Designing a minibinder against a PadR transcription regulator

The target was a transcription regulator PadR N-terminal domain-containing protein.

Target sequence: MSIGHTLLGLLESGPRHGYDLKRAFDEKFGHDRPLHYGQVYSTMSRLLKNGLVVVDGIEAGGGPERKRYAITDEGITDVQRWLATPEKPEPYLQSTLYTKVVLALLTHRDAADILDTQRSEHLRSMRILTDRKRKGDLADQLICDHALFHLEADLRWLELTAARLDKLREAVTR

Starting binder: KTRRELQDEYVDEAFDAAKKQGFPEDPFAIDAFMSKVEKFLENSDTDDEKEMKLAVLELFKEVFGIELEIN

Backbone model:
């Protein structure tokens, strides 16, 4: 999961303070792994240094000031690039794919196109493995079969997710 | 570990300790504390782990008024 792209995407709905970003992240993406405060602010510091966010204002509520972060045009472009780039088919991919789909829905981008692009990347990888299996010995065949089973499971997940996008949109935009 | 990674660890330790002591989460104070921690990291060249940890604890006490029990 890319914490940086996820926090950027959450800022597309408007400027937020770091605490509010953490709460938004934990609510939508952090069920198993809530963000630590250090991770949130360290990530925001890096995004600020790289010009992907700016400090939009400083709120002082009678005590120490708090920063409000806003995404820049460069940040929006960076999120778009990340969402449009398919992931390499590797173990533990489902968390990143789920994050991309939800962020696309939240930022009014085409989640179905993300899933279709990812499907094409998976099919390409499966063709490579099928060819290697055909040319290989028993050890190669067993290794390729293990990888092919994982890619087939991913494809099934991609299809089911695509069919559920309308319901998912209702669930995450509520 | 980088200076930032160490700083993040000390921040997380501070919040964990505070939770054990009944710390109420104040969004205003939390954002302010993290802003001060970030300024310390920007303004200091130290790689001394003791100095970095003490800075986090001092800033936490300054912002929240709580003395943390960390060992």
């Amino acid at each position: 999961m890319s914490i940086g792209h996820t926090l950027l995407g959450l800022l597309e709905s408007g400027p937020r303070h770091g605490y509010d970003l953490k709460r938004a992240f934990d609510e939508k993406f952090g069920h198993d792994r809530p963000l630590h405060y250090g991770q949130v602010y360290s990530t925001m510091s890096r995004l600020l240094k790289n010009g992907l966010v700016v400090v939009d204002g400083i709120e002082a509520g009678g005590g120490p000031e708090r920063k409000r972060y806003a995404i820049t045009d460069e940040g929006i472009t960076d999120v778009q690039r990340w969402l449009a780039t398919p992931e390499k088919p590797e173990p533990y991919l489902q968390s990143t794919l789920y994050t991309k789909v939800v962020l696309a829905l939240l930022t009014h981008r085409d989640a179905a196109d993300i899933l279709d692009t990812q499907r094409s990347e998976h099919l390409r990888s499966m063709r490579i493995l099928t060819d290697r299996k055909r040319k290989g010995d028993l050890a190669d065949q067993l290794i390729c079969d293990h990888a092919l089973f994982h890619l087939e499971a991913d494809l099934r997940w991609l299809e089911l997710t695509a069919a559920r996008l309308d319901k998912l949109r209702e669930a995450v935009t509520r | 570990k980088t200076r930032r990674e160490l700083q993040d660890e000390y921040v997380d330790e501070a919040f964990d300790a505070a939770k054990k002591q009944g710390f109420p989460e104040d969004p205003f104070a939390i954002d302010a504390f993290m802003s001060k921690v970030e300024k310390f990291l920007e303004n200091s060249d130290t790689d001394d782990e003791k100095e970095m940890k003490l800075a986090v604890l001092e800033l936490f006490k300054e912002v929240f008024g709580i003395e943390l029990e960390i060992n």

All structures and binding effects here were computed, and would need experiments to confirm them.

1. The first mutant was P27G+A32S, in the binder's second helix. P27 had rested on target Y19, and A32 on target P64. Once these swaps were introduced, the predicted interaction strengthened. G27 only grazed target Y19 and R66, while S32 kept the P64 contact and hydrogen-bonded to the backbone of target E65. A small hydroxyl may suit the exposed backbone of this loop, though neither swap was tested alone. This mutant became the template, the design on which further swaps were made.

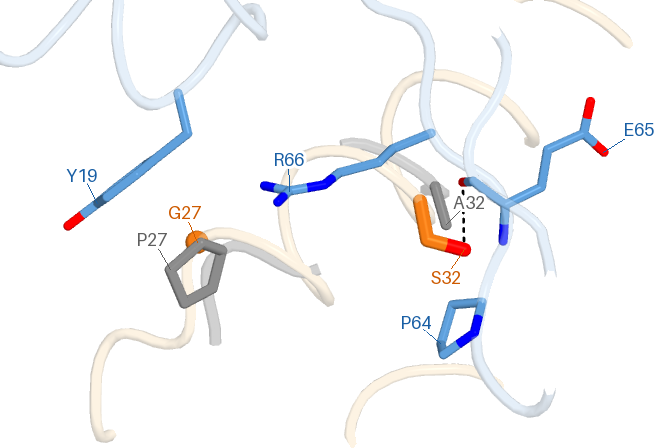
P27G+A32S near target Y19, P64, E65 and R66, with old side chains gray, new ones orange and target residues blue. Throughout, dashed lines are the polar contacts of just the one model drawn; the text follows the consensus of the predictions, so the two can differ.

2. In D8V+E25L, the binder's first-helix D8 had touched target G38 and hydrogen-bonded to S42, and its loop residue E25 had hydrogen-bonded to target Y19 and Y37. Predicted binding showed a loss relative to the template. V8 kept only the G38 contact, L25 found no stable partner, and binder E38 lost its bond to target S45. Leucine cannot accept hydrogen bonds from tyrosine hydroxyls, which probably contributed.

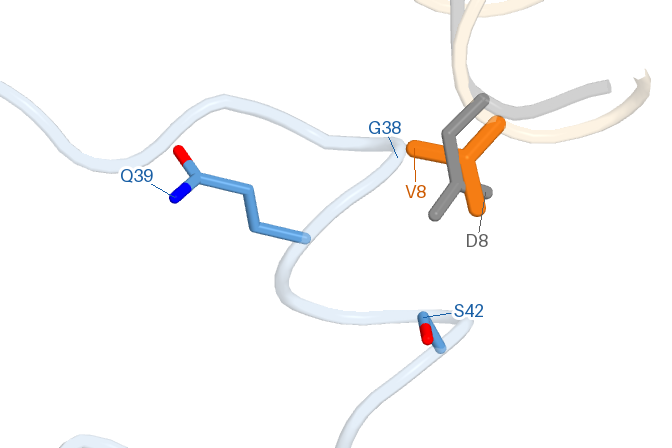
D8V with target G38, Q39 and S42.

3. D8E+D31Y changed D8 again, along with second-helix D31. That aspartate had lain against target Y19 and R66, hydrogen-bonded to the Y19 backbone and to Y41, and formed a salt bridge with R66. With these swaps, the template was predicted to be much the better binder. The mutant could not be placed reliably on the target. Replacing a compact, well-paired acid with a bulky neutral ring was a plausible cause, although D8E may have shared the blame.

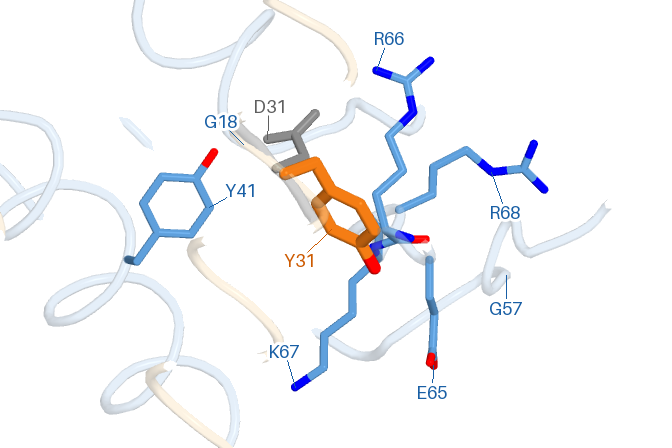
D31Y laid onto the template's pose, with target G18, Y41, E65, R66 and K67.

4. F28I replaced a second-helix ring that had lain against target E59, G63, P64 and R66. It yielded a binder predicted to grip about as firmly as the template. I28 touched only R66, suggesting that the ring's wider reach along the loop added little. The template kept F28.

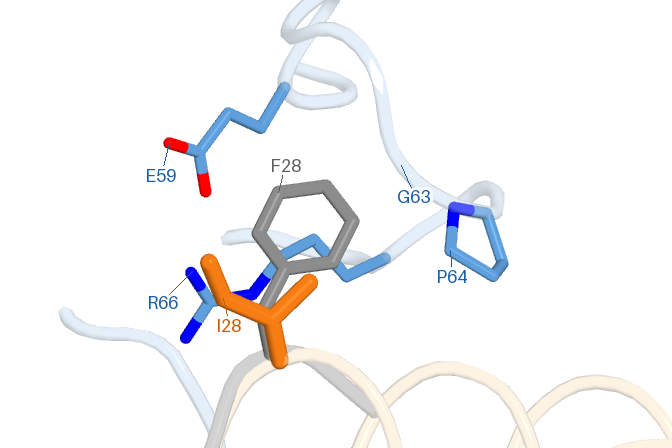
F28I with target E59, G63, P64 and R66.

5. I30W changed a second-helix residue that had nestled against target Y19 and Y37. Once it was introduced, the predicted interaction weakened sharply. No dependable binding pose emerged, probably because tryptophan was too large for the space beside these tyrosines.

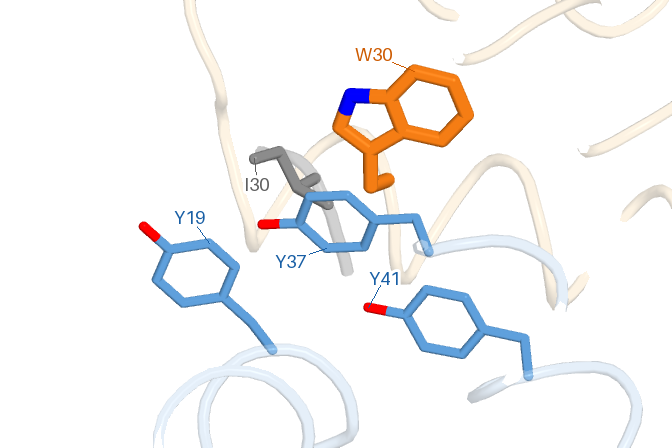
I30W with target Y19, Y37 and Y41.

6. D8A+S35F altered D8, still on target G38 and S42, and second-helix S35, which had only brushed target E65 and K67. The predicted result for binding was a gain over the template. F35 settled against target I58, E65, R66 and K67, and A8 stayed on G38. Binder V11 gained contact with target Y37 and G38, and binder R4 with S45. The ring probably filled an unused patch formed by isoleucine and the carbon stems of charged side chains, though its share was not isolated. Hydrogen bonds from binder positions 8, 31 and 38 to target S42, Y41 and S45, respectively, disappeared, so they seemed dispensable. This mutant became the template.

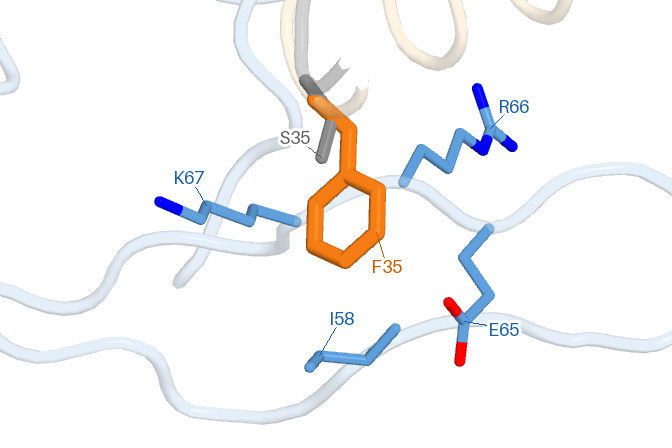
S35F with target I58, E65, R66 and K67.

7. In D12Y+F28W, first-helix D12 had touched target H36 and hydrogen-bonded to the G38 backbone, while F28 had rested on target P64 and R66. With this pair, the template was expected to bind far better. W28 spread along the target from E59 to R66 and bonded to the P64 backbone, but Y12 made no lasting contact. The binder shifted, and its R4, A8 and V11 lost contacts. Extra loop contact apparently could not repay a loosened first helix.

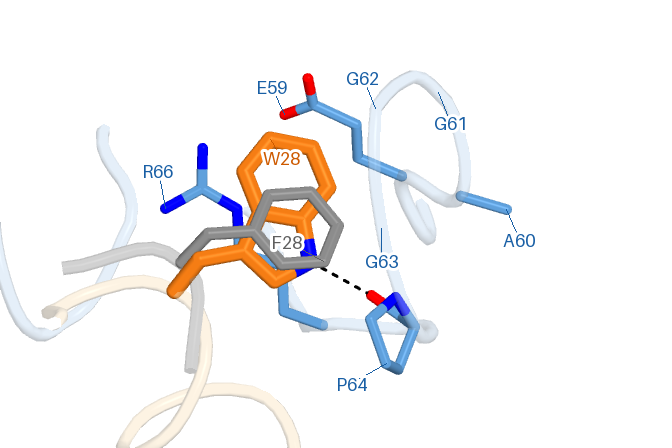
F28W with target E59, A60, G61, G62, G63, P64 and R66.

8. F15V+E38T replaced first-helix F15, which had leaned on target Y37, and second-helix E38, which had leaned on target Y41. It yielded a binder predicted to grip far less firmly than the template. V15 still reached Y37, but T38 hardly reached Y41. Binder V11 lost its contacts, and binder R4 its bond to target S45. The shorter side chains may have left the tyrosines poorly covered.

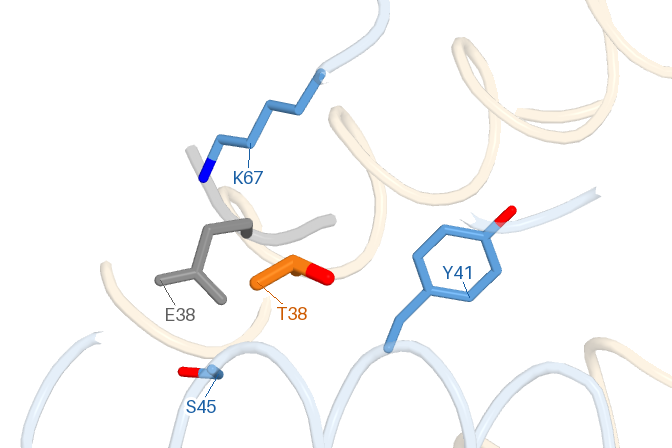
E38T with target Y41, S45 and K67.

9. I30V+E38Y changed the binder residue on target Y19 and Y37 together with the one on target Y41. Once these swaps were introduced, the predicted interaction weakened. V30 kept its partners, whereas Y38 moved to target S45 and L48. Binder R4 gained contacts but lost its hydrogen bond, and binder D12 and D31 no longer nestled against target H36 and R66, respectively. The new ring may have nudged these anchors out of place.

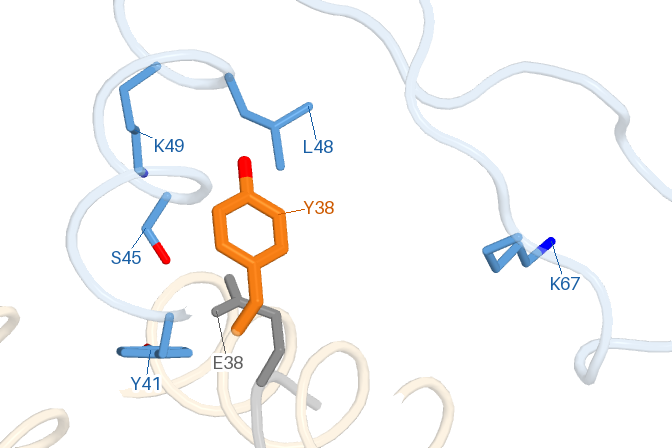
E38Y with target Y41, S45, L48, K49 and K67.

10. E25I+E38Y replaced the glutamate bonded to target Y19 and Y37 and the one resting on target Y41. Predicted binding showed a large loss relative to the template. I25 had no stable partner, Y38 again lay on target S45 and L48, and binder D12 and D31 again lost close contacts. The drop was larger than in mutant 9, which also carried Y38, supporting the inference that E25's hydrogen bonds mattered.

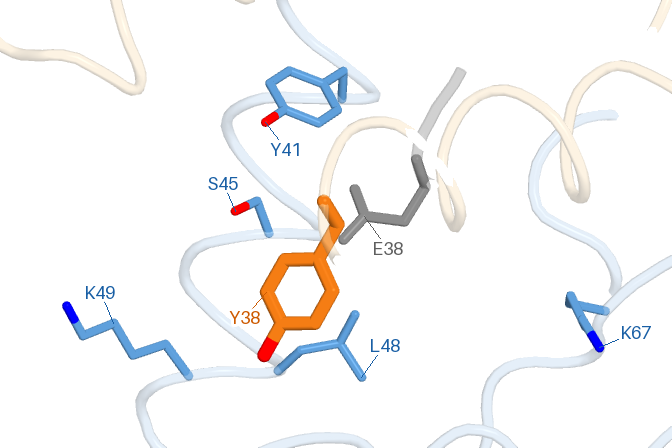
E38Y with target Y41, S45, L48, K49 and K67.

11. In D12R+F28N, D12 had held target H36 and the G38 backbone, and F28 had covered target P64 and R66. With these swaps, the template was predicted to be the better binder by far. The mutant had no trustworthy pose. Target G38 lies near the start of a helix, where backbone NH groups tend to welcome a short acceptor, so a long, positive arginine was a likely misfit. F28N may also have contributed.

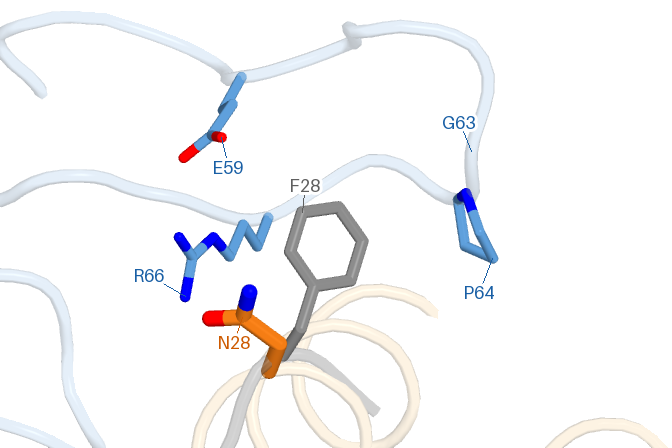
F28N laid onto the template's pose, with target E59, G63, P64 and R66.

12. F15Y added a hydroxyl to the binder ring that had rested on target Y37. It yielded a binder predicted to grip much less firmly than the template. Y15 still rested on Y37, so the contacts did not explain the drop. Burying an unpaired hydroxyl was one possibility.

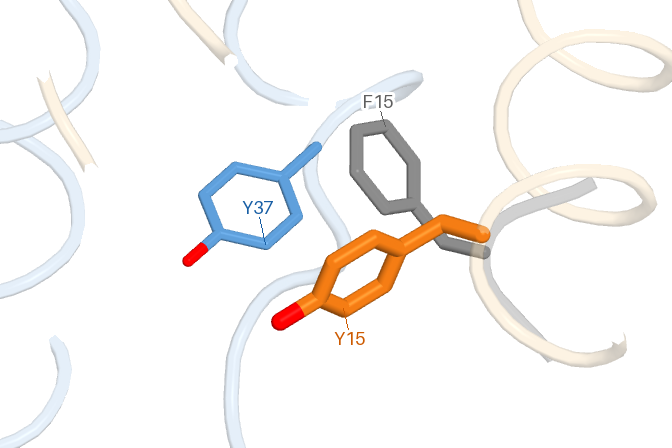
F15Y with target Y37.

13. L41F changed a second-helix leucine that had only skimmed target Y41. Once it was introduced, the predicted interaction strengthened. Binder F41 also just skimmed that tyrosine, but binder R4 gained contact with target S42 and R46, while coming near the like-charged K49. The benefit may have been indirect, through how the binder's helices sat together. This mutant became the template.

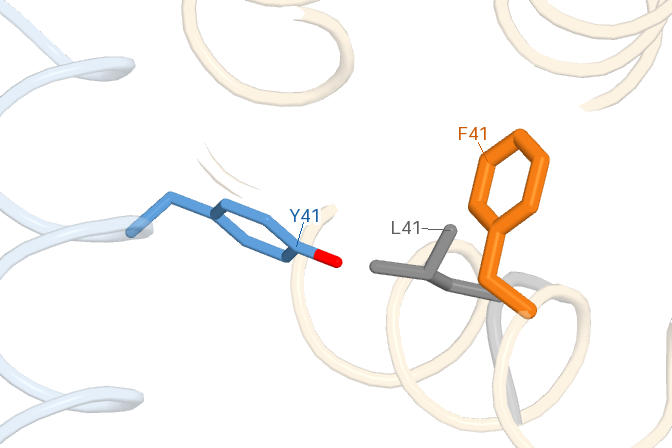
L41F with target Y41.

14. R4F+D12N changed the first helix. R4 had lain along target S42, S45 and R46, hydrogen-bonded to S45 and sat near K49, while D12 had held target H36 and G38. The predicted result for binding was a loss relative to the template. N12 preserved the aspartate's contacts, but F4 merely touched S45. Losing arginine's reach and hydrogen bond probably outweighed any relief of charge repulsion.

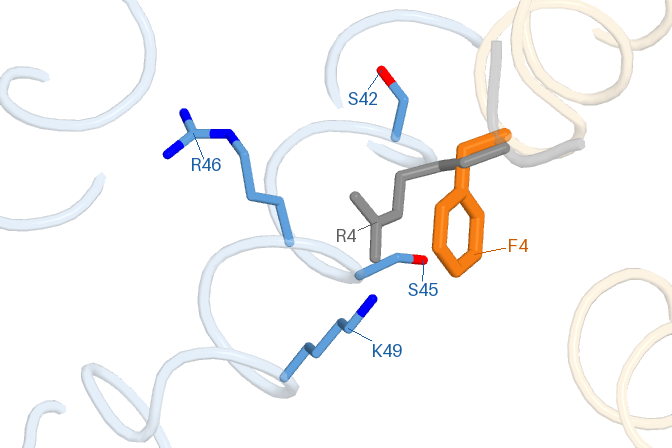
R4F with target S42, S45, R46 and K49.

15. D12N+F28Y again replaced the partner of target H36 and G38, this time with the ring on target E59, P64 and R66. With these swaps, the template was predicted to be roughly matched as a binder. N12 again kept its contacts, and Y28 traded E59 for a hydrogen bond to the P64 backbone. Position 12 thus seemed to need shape and hydrogen bonding more than charge, which pointed to R4F as the cost in mutant 14. The template was retained.

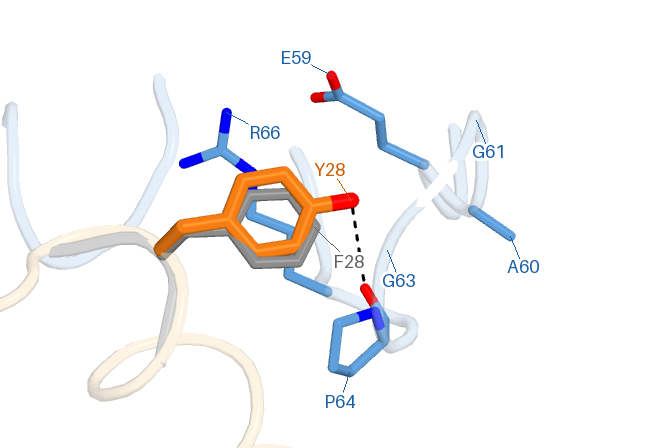
F28Y with target E59, G63, P64 and R66.

16. In F35L+E38V, F35 had covered target I58, E65, R66 and K67. E38 had touched target Y41 and, in this template, formed a salt bridge with K67. The pair yielded a binder predicted to grip far less firmly than the template. L35 fell short of I58, and V38 kept Y41 but lost the salt bridge. Either loss could have mattered, and a new salt bridge from binder K39 to target E65 apparently did not compensate.

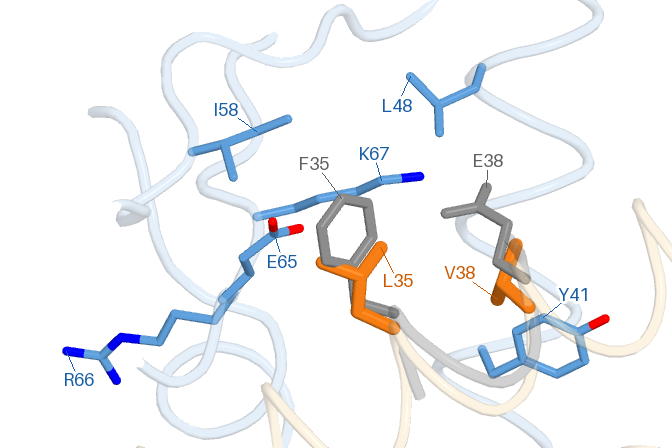
F35L+E38V with target Y41, L48, I58, E65, R66 and K67.

17. G27D put an acid where glycine had only grazed target Y19 and R66. Once it was introduced, the predicted interaction weakened greatly. D27 touched Y19 and formed a salt bridge with R66, but also approached the negative target residue D20. Repulsion there, or competition with binder D31 for R66, may have outweighed the new pairing. The template kept G27.

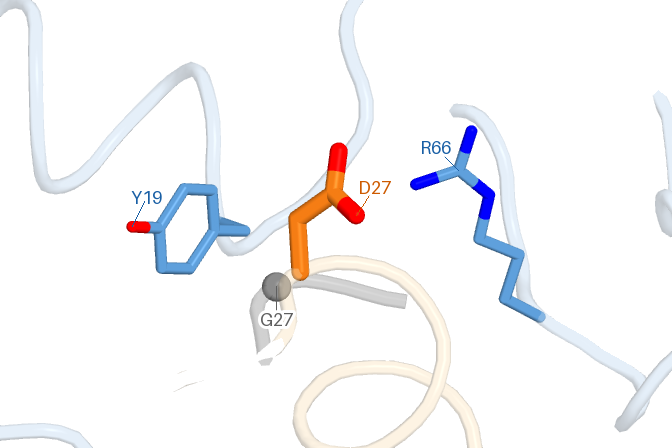
G27D with target Y19 and R66.

The best design overall was mutant 13, carrying D8A+P27G+A32S+S35F+L41F. It had a confidently modelled interface and was predicted to bind far better than the starting design.

Final binder: KTRRELQAEYVDEAFDAAKKQGFPEDGFAIDSFMFKVEKFFENSDTDDEKEMKLAVLELFKEVFGIELEIN

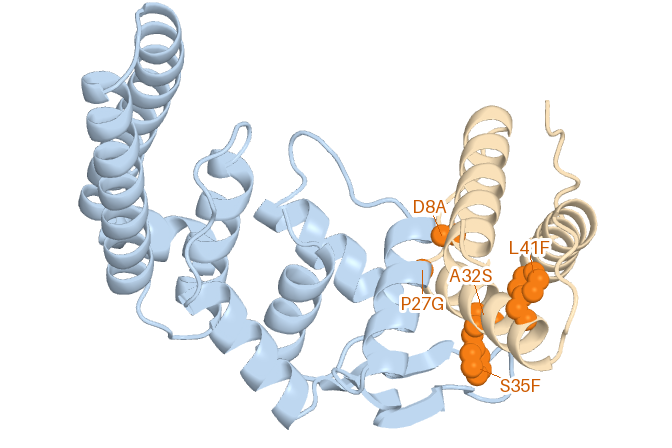
The final complex, with the target pale blue, the binder pale orange and side chains that differ from the start shown as orange spheres.

The predictions favored a binder that covered target Y19, Y37 and Y41 with closely fitted nonpolar side chains, including binder V11, F15, I30 and M34, and surrounded them with polar anchors. These were E25 for the target's Y19 and Y37 hydroxyls, D31 for its Y19 backbone and R66, aspartate or asparagine at 12 for its G38 backbone, R4 for its S45, and E38 for its Y41 and K67. The favored design also had small residues at binder positions 8 and 27, serine at 32 against the target loop, phenylalanine at 35 reaching target I58, and phenylalanine at 41. Binder position 28 tolerated isoleucine or tyrosine without a predicted gain.

Single swaps argued against tryptophan at binder position 30, tyrosine at 15 and aspartate at 27. Paired swaps argued, less directly, against bulky residues at 12 or 31, nonpolar ones at 4 or 25, smaller ones at 15 or 35, and replacing E38. Added contacts tended to bring no predicted benefit when they disturbed the existing anchors.